Biochemist: The binder covers a patch of beta strands and neighboring loops on a translation elongation factor EFTu-like domain-containing protein. It is a helical minibinder of 92 residues.

The target sequence is MADKAVGKVAHYYDKICVAVVDVTGQLKVGDTIKIAGKAEGDELVQTVESMEIDHEKVKEAKKGQSVGLKVDKKVYEGTPVYKATE

The starting binder is SAAERAAAAKQDKAFEKKLAKLRKKVDKAAKAYPKGQRLKRKYKSLDTALGFVKNASGKERARYVREFRTSFARLERLVKLFVKNGGRFANQ

Here is the predicted structure of the unmutated complex.
Amino acid sequence: MADKAVGKVAHYYDKICVAVVDVTGQLKVGDTIKIAGKAEGDELVQTVESMEIDHEKVKEAKKGQSVGLKVDKKVYEGTPVYKATE
Amino acid sequence: SAAERAAAAKQDKAFEKKLAKLRKKVDKAAKAYPKGQRLKRKYKSLDTALGFVKNASGKERARYVREFRTSFARLERLVKLFVKNGGRFANQ
């Protein structure tokens, strides 16, 4: 099964390692996300450990919301965010 | 310490006030010009960064405050230039 698109990187704060993601599909704490990097084969694969919406930690985000989450690697504005299936 | 937490809370309130004033400018610009919606998206990202500042302490917080101040200044200048340029971004 193909991974599902669940958002797009809206911004990345390098000094605090935070990606702001505009959510387009259901995203939950515990999901594994994939975000392509700049070079071929350079991909972030990471479990979502926490998310913030409106200064509050949340366990779930839905279409139309914007979340902040910590990422282990630099991500780039405009890059789709995929949720790994199964 | 209690003193550090009290200072942080006061600083957070000051940042919230600055961000609220910037929001009014962003909202006005977006009402006046079609492309101003990009400023609203940038504002939302900056507000997200403030959330992380508020939830951080110690050295981590100091780093987050520096990032927030830099990002705030950039958006503030962008809004001013956008309005001065008649609702256009510099590289259009």
């Amino acid at each position: 099964m193909a991974d599902k698109a669940v958002g797009k990187v809206a911004h990345y704060y390098d000094k605090i390692c935070v990606a702001v993601v505009d959510v387009t599909g259901q995203l939950k704490v515990g999901d594994t996300i994939k975000i392509a990097g700049k070079a071929e084969g350079d991909e972030l694969v990471q479990t979502v450990e926490s998310m913030e919406i409106d200064h509050e930690k949340v366990k779930e985000a839905k279409k139309g919301q914007s979340v902040g989450l910590k990422v282990d690697k630099k991500v780039y504005e405009g890059t789709p965010v995929y949720k790994a299936t199964e | 310490s209690a003193a550090e937490r009290a200072a942080a809370a006061k600083q957070d309130k000051a940042f919230e006030k600055k961000l609220a004033k910037l929001r009014k400018k962003v909202d006005k610009a977006a009402k006046a010009y079609p492309k101003g919606q990009r400023l609203k998206r940038k504002y939302k990202s900056l507000d997200t960064a403030l959330g992380f500042v508020k939830n951080a302490s110690g050295k981590e917080r100091a780093r987050y405050v520096r990032e927030f101040r830099t990002s705030f200044a950039r958006l503030e200048r962008l809004v001013k230039l956008f309005v001065k340029n008649g609702g256009r971004f510099a590289n259009q």

How do the two meet?

Structural biologist: Every structure and every effect on binding here comes from computation, not measurement. The target's strands present H11, Y13, V18, V20 and the stretch from S66 to K70, while its loops add K15, I16, E52, D54 and H55. The binder's second helix makes most of the contacts, with help from the third. Each trial is compared with the reference, meaning the best design so far.

Biochemist: Trial 1 makes F52M and R63E in the starting binder. What happens?

Structural biologist: Predicted binding is much weaker. In the reference, binder F52 on the second helix rests against target V18, E52, G68 and K70, and binder R63 on the third hydrogen-bonds to the backbone of target K15. The variant cannot be placed reliably on the target. Losing the aromatic ring may matter, but this trial cannot separate the two substitutions.

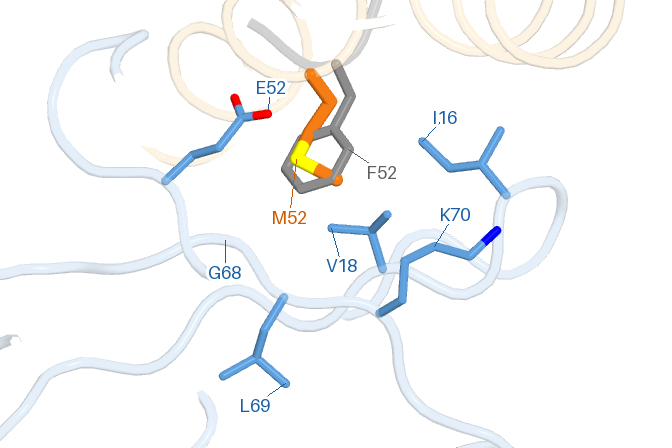
Binder F52M, with the old side chain in gray, the new one in orange, and target I16, V18, E52, G68, L69 and K70 in blue. The close-ups each come from a single predicted structure, whose polar contacts are dashed; the discussion ignores those that don't recur across predictions.

Biochemist: What does D47S do in trial 2?

Structural biologist: By the model, it makes the design far less likely to bind. Binder D47, on the second helix, lies against target H55 and hydrogen-bonds to it through both side chain and backbone. Serine would remove a like charge near target D54, yet no dependable complex emerges. The fit to H55 may be worth more than that repulsion costs.

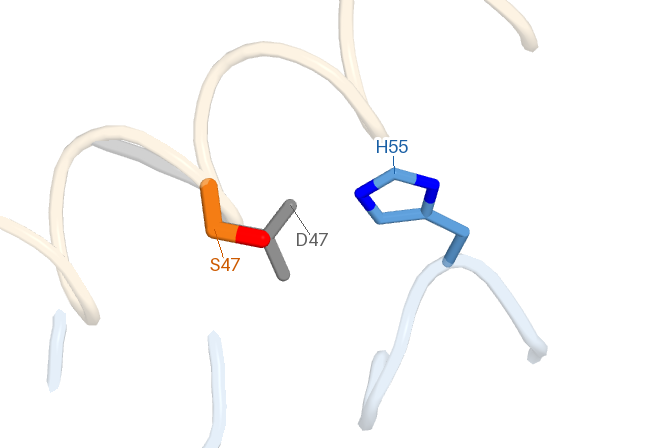
Binder D47S beside target H55, with the variant laid onto the earlier design's pose.

Biochemist: And D47E, in trial 3?

Structural biologist: Predicted binding is again much weaker, and the binder's placement is uncertain. Glutamate keeps the charge but adds a methylene group. Together with the serine result, this suggests that target H55 is best met by a carboxylate at aspartate's reach.

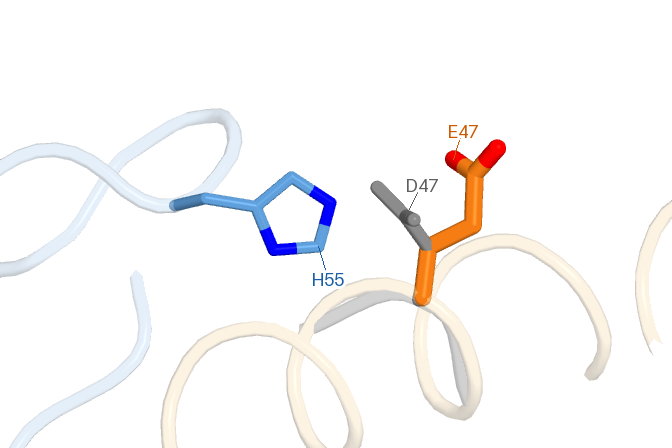
Binder D47E next to target H55.

Biochemist: Trial 4 combines R41P and T48I. How does it fare?

Structural biologist: Predicted binding is much stronger, and this becomes the reference, with both substitutions carried forward. Both lie in the second helix. Binder T48 touches target V20, whereas I48 also reaches S66 and V67. Binder R41 only grazes target D22, and P41 has no lasting contact. A larger nonpolar side chain plausibly covers the strands better, though proline could contribute by shaping the backbone.

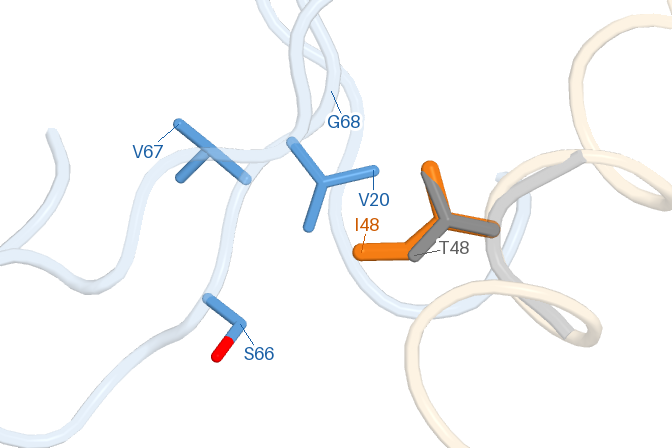
Binder T48I with target V20, S66, V67 and G68.

Biochemist: What about R23Q with V79T, in trial 5?

Structural biologist: Predicted binding is about the same, so neither is kept. These positions, on the binder's first and third helices, make no persistent contact with the target before or after.

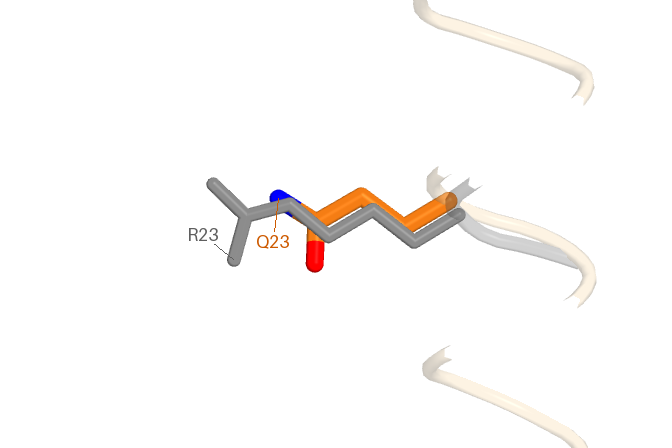
Binder R23Q, with no target residue near enough to draw.

Biochemist: Trial 6 is A49L. What comes of it?

Structural biologist: The design is more likely to bind, by the model, and becomes the reference. Alanine and leucine at this second-helix position both lean on target Y13, and leucine probably covers more of the ring. Elsewhere, binder F52 gains a backbone hydrogen bond to target E52, while binder R63 and E67 lose their contacts with target K15.

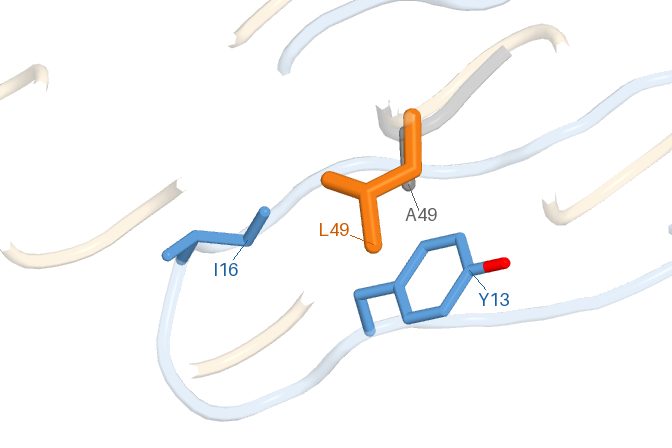
Binder A49L with target Y13 and I16.

Biochemist: Trial 7 pairs S45W with E67L. What is the outcome?

Structural biologist: Much weaker predicted binding. Binder S45 sits against target H11 and V20, with a backbone hydrogen bond to Y13. Tryptophan keeps these and adds packing on Y13, while binder L67 adds target K15 to the glutamate's partners, Y13 and I16. Polar contacts appear elsewhere too, but binder L46 and D47 lose their backbone hydrogen bonds to target Y13 and H55, and binder K44 leaves target S66. The bulky ring may unseat the second helix, although either substitution could be responsible.

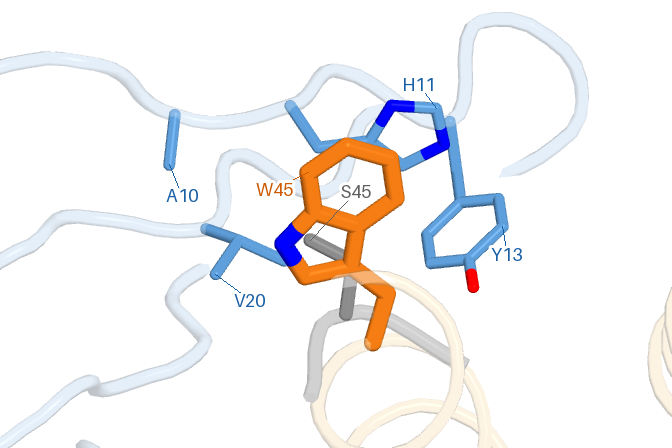
Binder S45W with target A10, H11, Y13 and V20.

Biochemist: How does R23Q do alone, in trial 8?

Structural biologist: Predicted binding is essentially unchanged, and the reference stays. Neither arginine nor glutamine engages the target steadily from here, in agreement with trial 5.

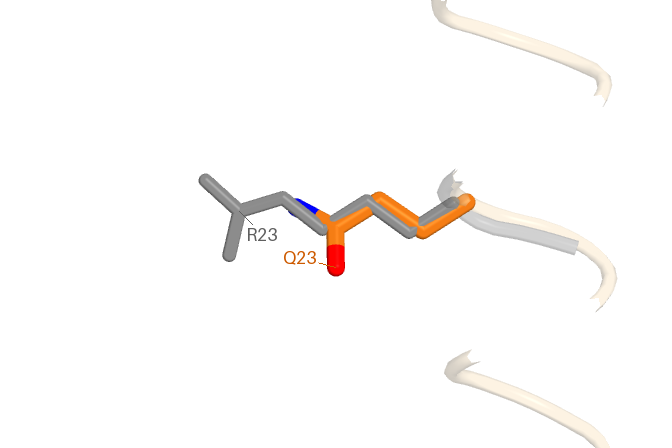
Binder R23Q, with no target residue within drawing range.

Biochemist: And K31R in trial 9?

Structural biologist: The model finds it about as likely to bind, so it is not adopted. One positive side chain replaces another on the first helix, and neither has a stable partner on the target.

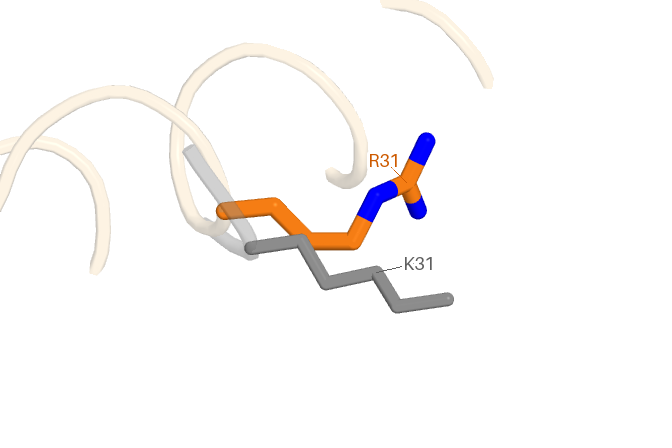
Binder K31R, with no target residue close enough to show.

Biochemist: Trial 10 makes E16D. What follows?

Structural biologist: There is no appreciable change in predicted binding, and the reference holds. Binder E16, on the first helix, has no lasting target contact. Aspartate just brushes target H55, apparently too lightly to matter.

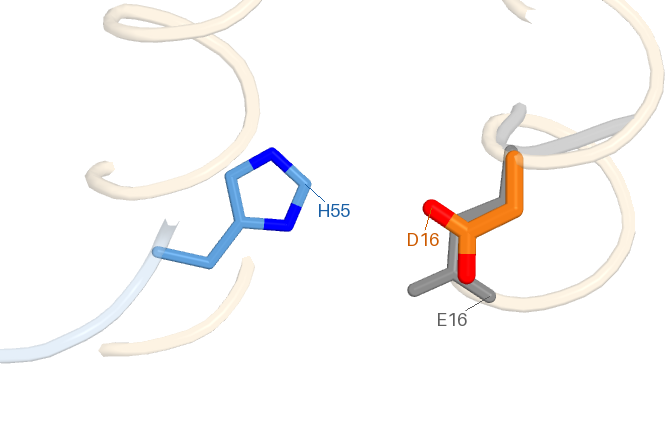
Binder E16D and target H55.

Biochemist: What does E67Q do in trial 11?

Structural biologist: It weakens predicted binding. Both side chains reach from the third helix to target Y13 and I16, so the contacts do not explain the difference. Since glutamine has nearly the same shape but is neutral, the negative charge may be useful, perhaps because target K15 is nearby.

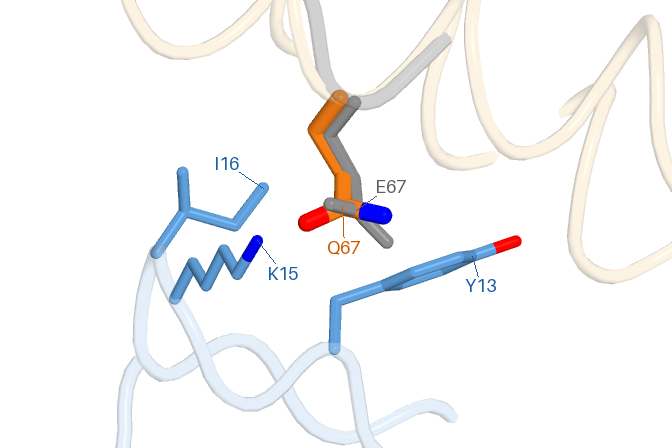
Binder E67Q with target Y13, K15 and I16.

Biochemist: Trial 12 is F52W. How does that compare?

Structural biologist: The design is far less likely to bind, by the model. Like phenylalanine, tryptophan contacts target V18, E52, G68, L69 and K70 and makes the backbone hydrogen bond to E52. Binder E60 gains a salt bridge to target K70, and binder E67 trades target I16 for K15. None of that clearly accounts for so large a drop; the bigger ring may fit the same site less comfortably.

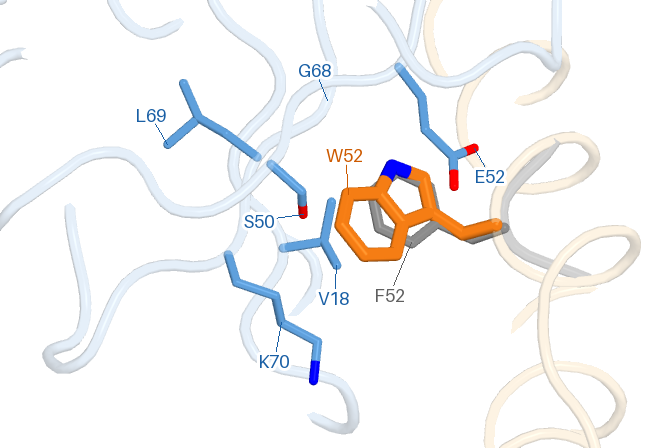
Binder F52W with target V18, S50, E52, G68, L69 and K70.

Biochemist: And F52Y, in trial 13?

Structural biologist: Predicted binding is weaker. Tyrosine hydrogen-bonds to the backbone of target G68 and L69, but gives up the packing on L69 and the backbone bond to target E52. Binder K44 also loses target S66, and binder E67 loses target I16. The new bonds may not repay the cost of burying a hydroxyl, which would fit a site suited to plain phenylalanine.

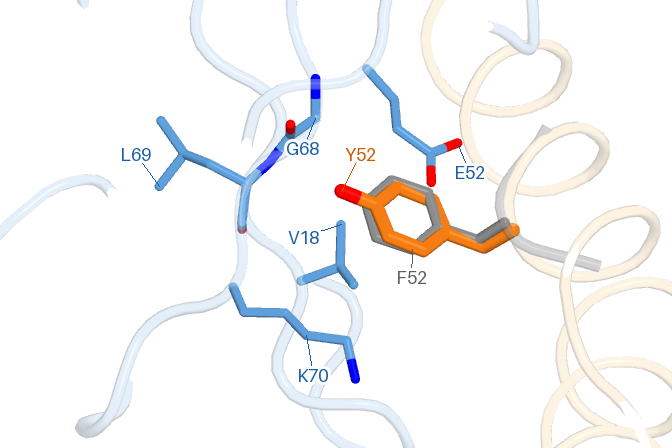
Binder F52Y with target V18, E52, G68, L69 and K70.

Biochemist: Trial 14 brings together N55R and E67Y. What is predicted?

Structural biologist: Much weaker binding, by the model. Binder N55, on the second helix, hydrogen-bonds to target E52 and the backbone of H55. Arginine keeps the latter bond, forms a salt bridge with E52 and reaches target E56 and K57. Binder Y67 adds contact with target K15 and hydrogen bonds to D14. However, binder F52 loses its backbone bond to target E52. That loss, or removing the charge at binder position 67, may outweigh the gains, but the two substitutions are not separated.

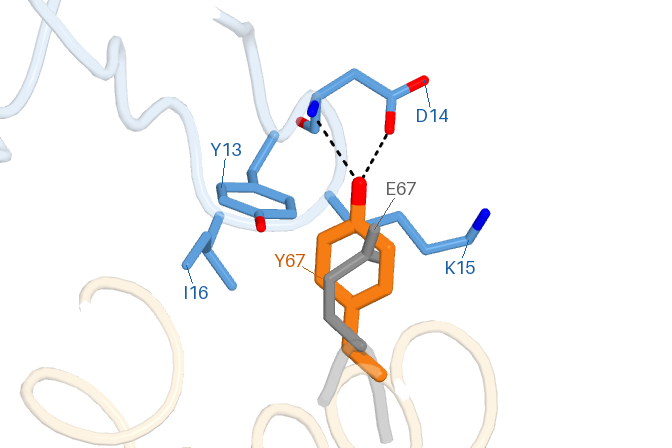
Binder E67Y with target Y13, D14, K15 and I16.

Biochemist: What about D47E with L50F, in trial 15?

Structural biologist: Predicted binding is far weaker. Both new side chains touch target H55, as the old ones do, but binder E47 lacks aspartate's side-chain hydrogen bond to it and remains near target D54. Binder K54 and N55 lose their bonds to that histidine as well. This fits the preference for aspartate in trial 3, leaving the effect of L50F itself unknown.

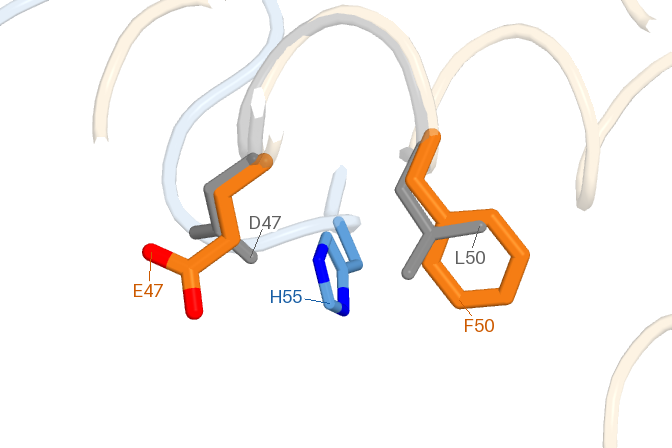
Binder D47E and L50F with target H55.

Biochemist: Trial 16 takes R63E alone. What happens?

Structural biologist: Predicted binding stays about level, and the reference is retained. Either side chain only skims target I16. This points toward F52M as the trouble in trial 1, though not conclusively: there, binder R63 starts with a hydrogen bond to target K15 that the present reference lacks.

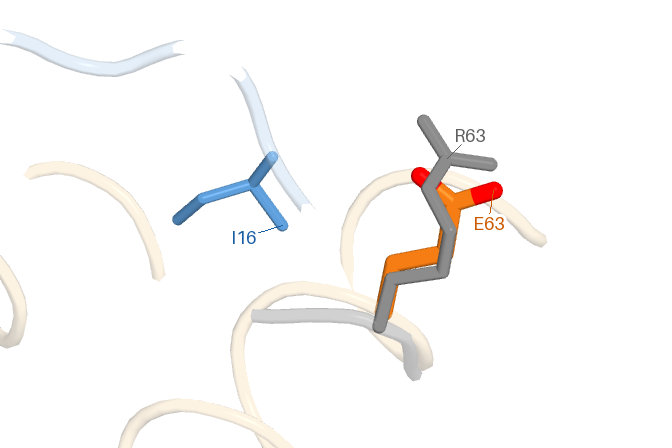
Binder R63E and target I16.

Biochemist: Trial 17 pairs I48V with E67N. How does it fare?

Structural biologist: By the model, it is much less likely to bind. Binder V48 keeps target V20 but no longer reaches S66 or V67, and binder K44 also loses target S66. Where binder E67 rests on target Y13 and I16, asparagine merely grazes Y13 and K15. Both shorter side chains seem to leave surface uncovered, and their shares of the loss cannot be told apart.

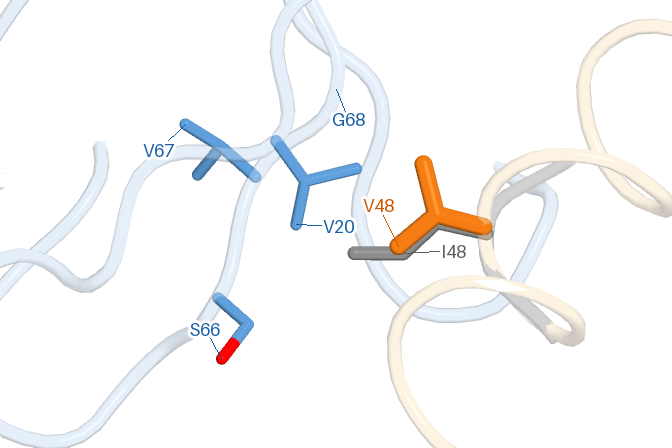
Binder I48V with target V20, S66, V67 and G68.

Biochemist: Which design is best overall?

Structural biologist: The one from trial 6, carrying R41P, T48I and A49L. Its predicted binding is much stronger than the starting binder's, and its interface is modelled with confidence.

Its sequence is SAAERAAAAKQDKAFEKKLAKLRKKVDKAAKAYPKGQRLKPKYKSLDILLGFVKNASGKERARYVREFRTSFARLERLVKLFVKNGGRFANQ

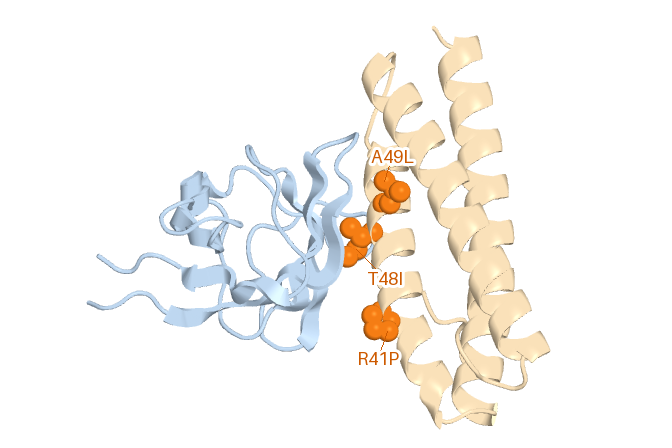
The whole final complex, with the target in pale blue, the binder in pale orange and the side chains that differ from the start as orange spheres.

Biochemist: So what does this target want from a binder?

Structural biologist: The predictions favor a second helix with closely fitted nonpolar side chains: isoleucine at binder position 48 over target V20, S66 and V67, leucine at 49 on target Y13, and phenylalanine at 52 against target V18 and G68 to K70. The case for isoleucine rests on paired substitutions, including its arrival with P41. They also favor aspartate at binder position 47, holding target H55 alongside binder K54 and N55, and glutamate at binder position 67, beside target Y13 and I16.

They argue against tryptophan or tyrosine at binder position 52, serine or glutamate at 47, removing the charge at 67 and, less certainly, bulk at 45. Substitutions on the first helix make little difference. Added contacts alone do not ensure stronger predicted binding; the favored designs extend nonpolar packing while keeping the hydrogen bonds to target Y13, E52 and H55.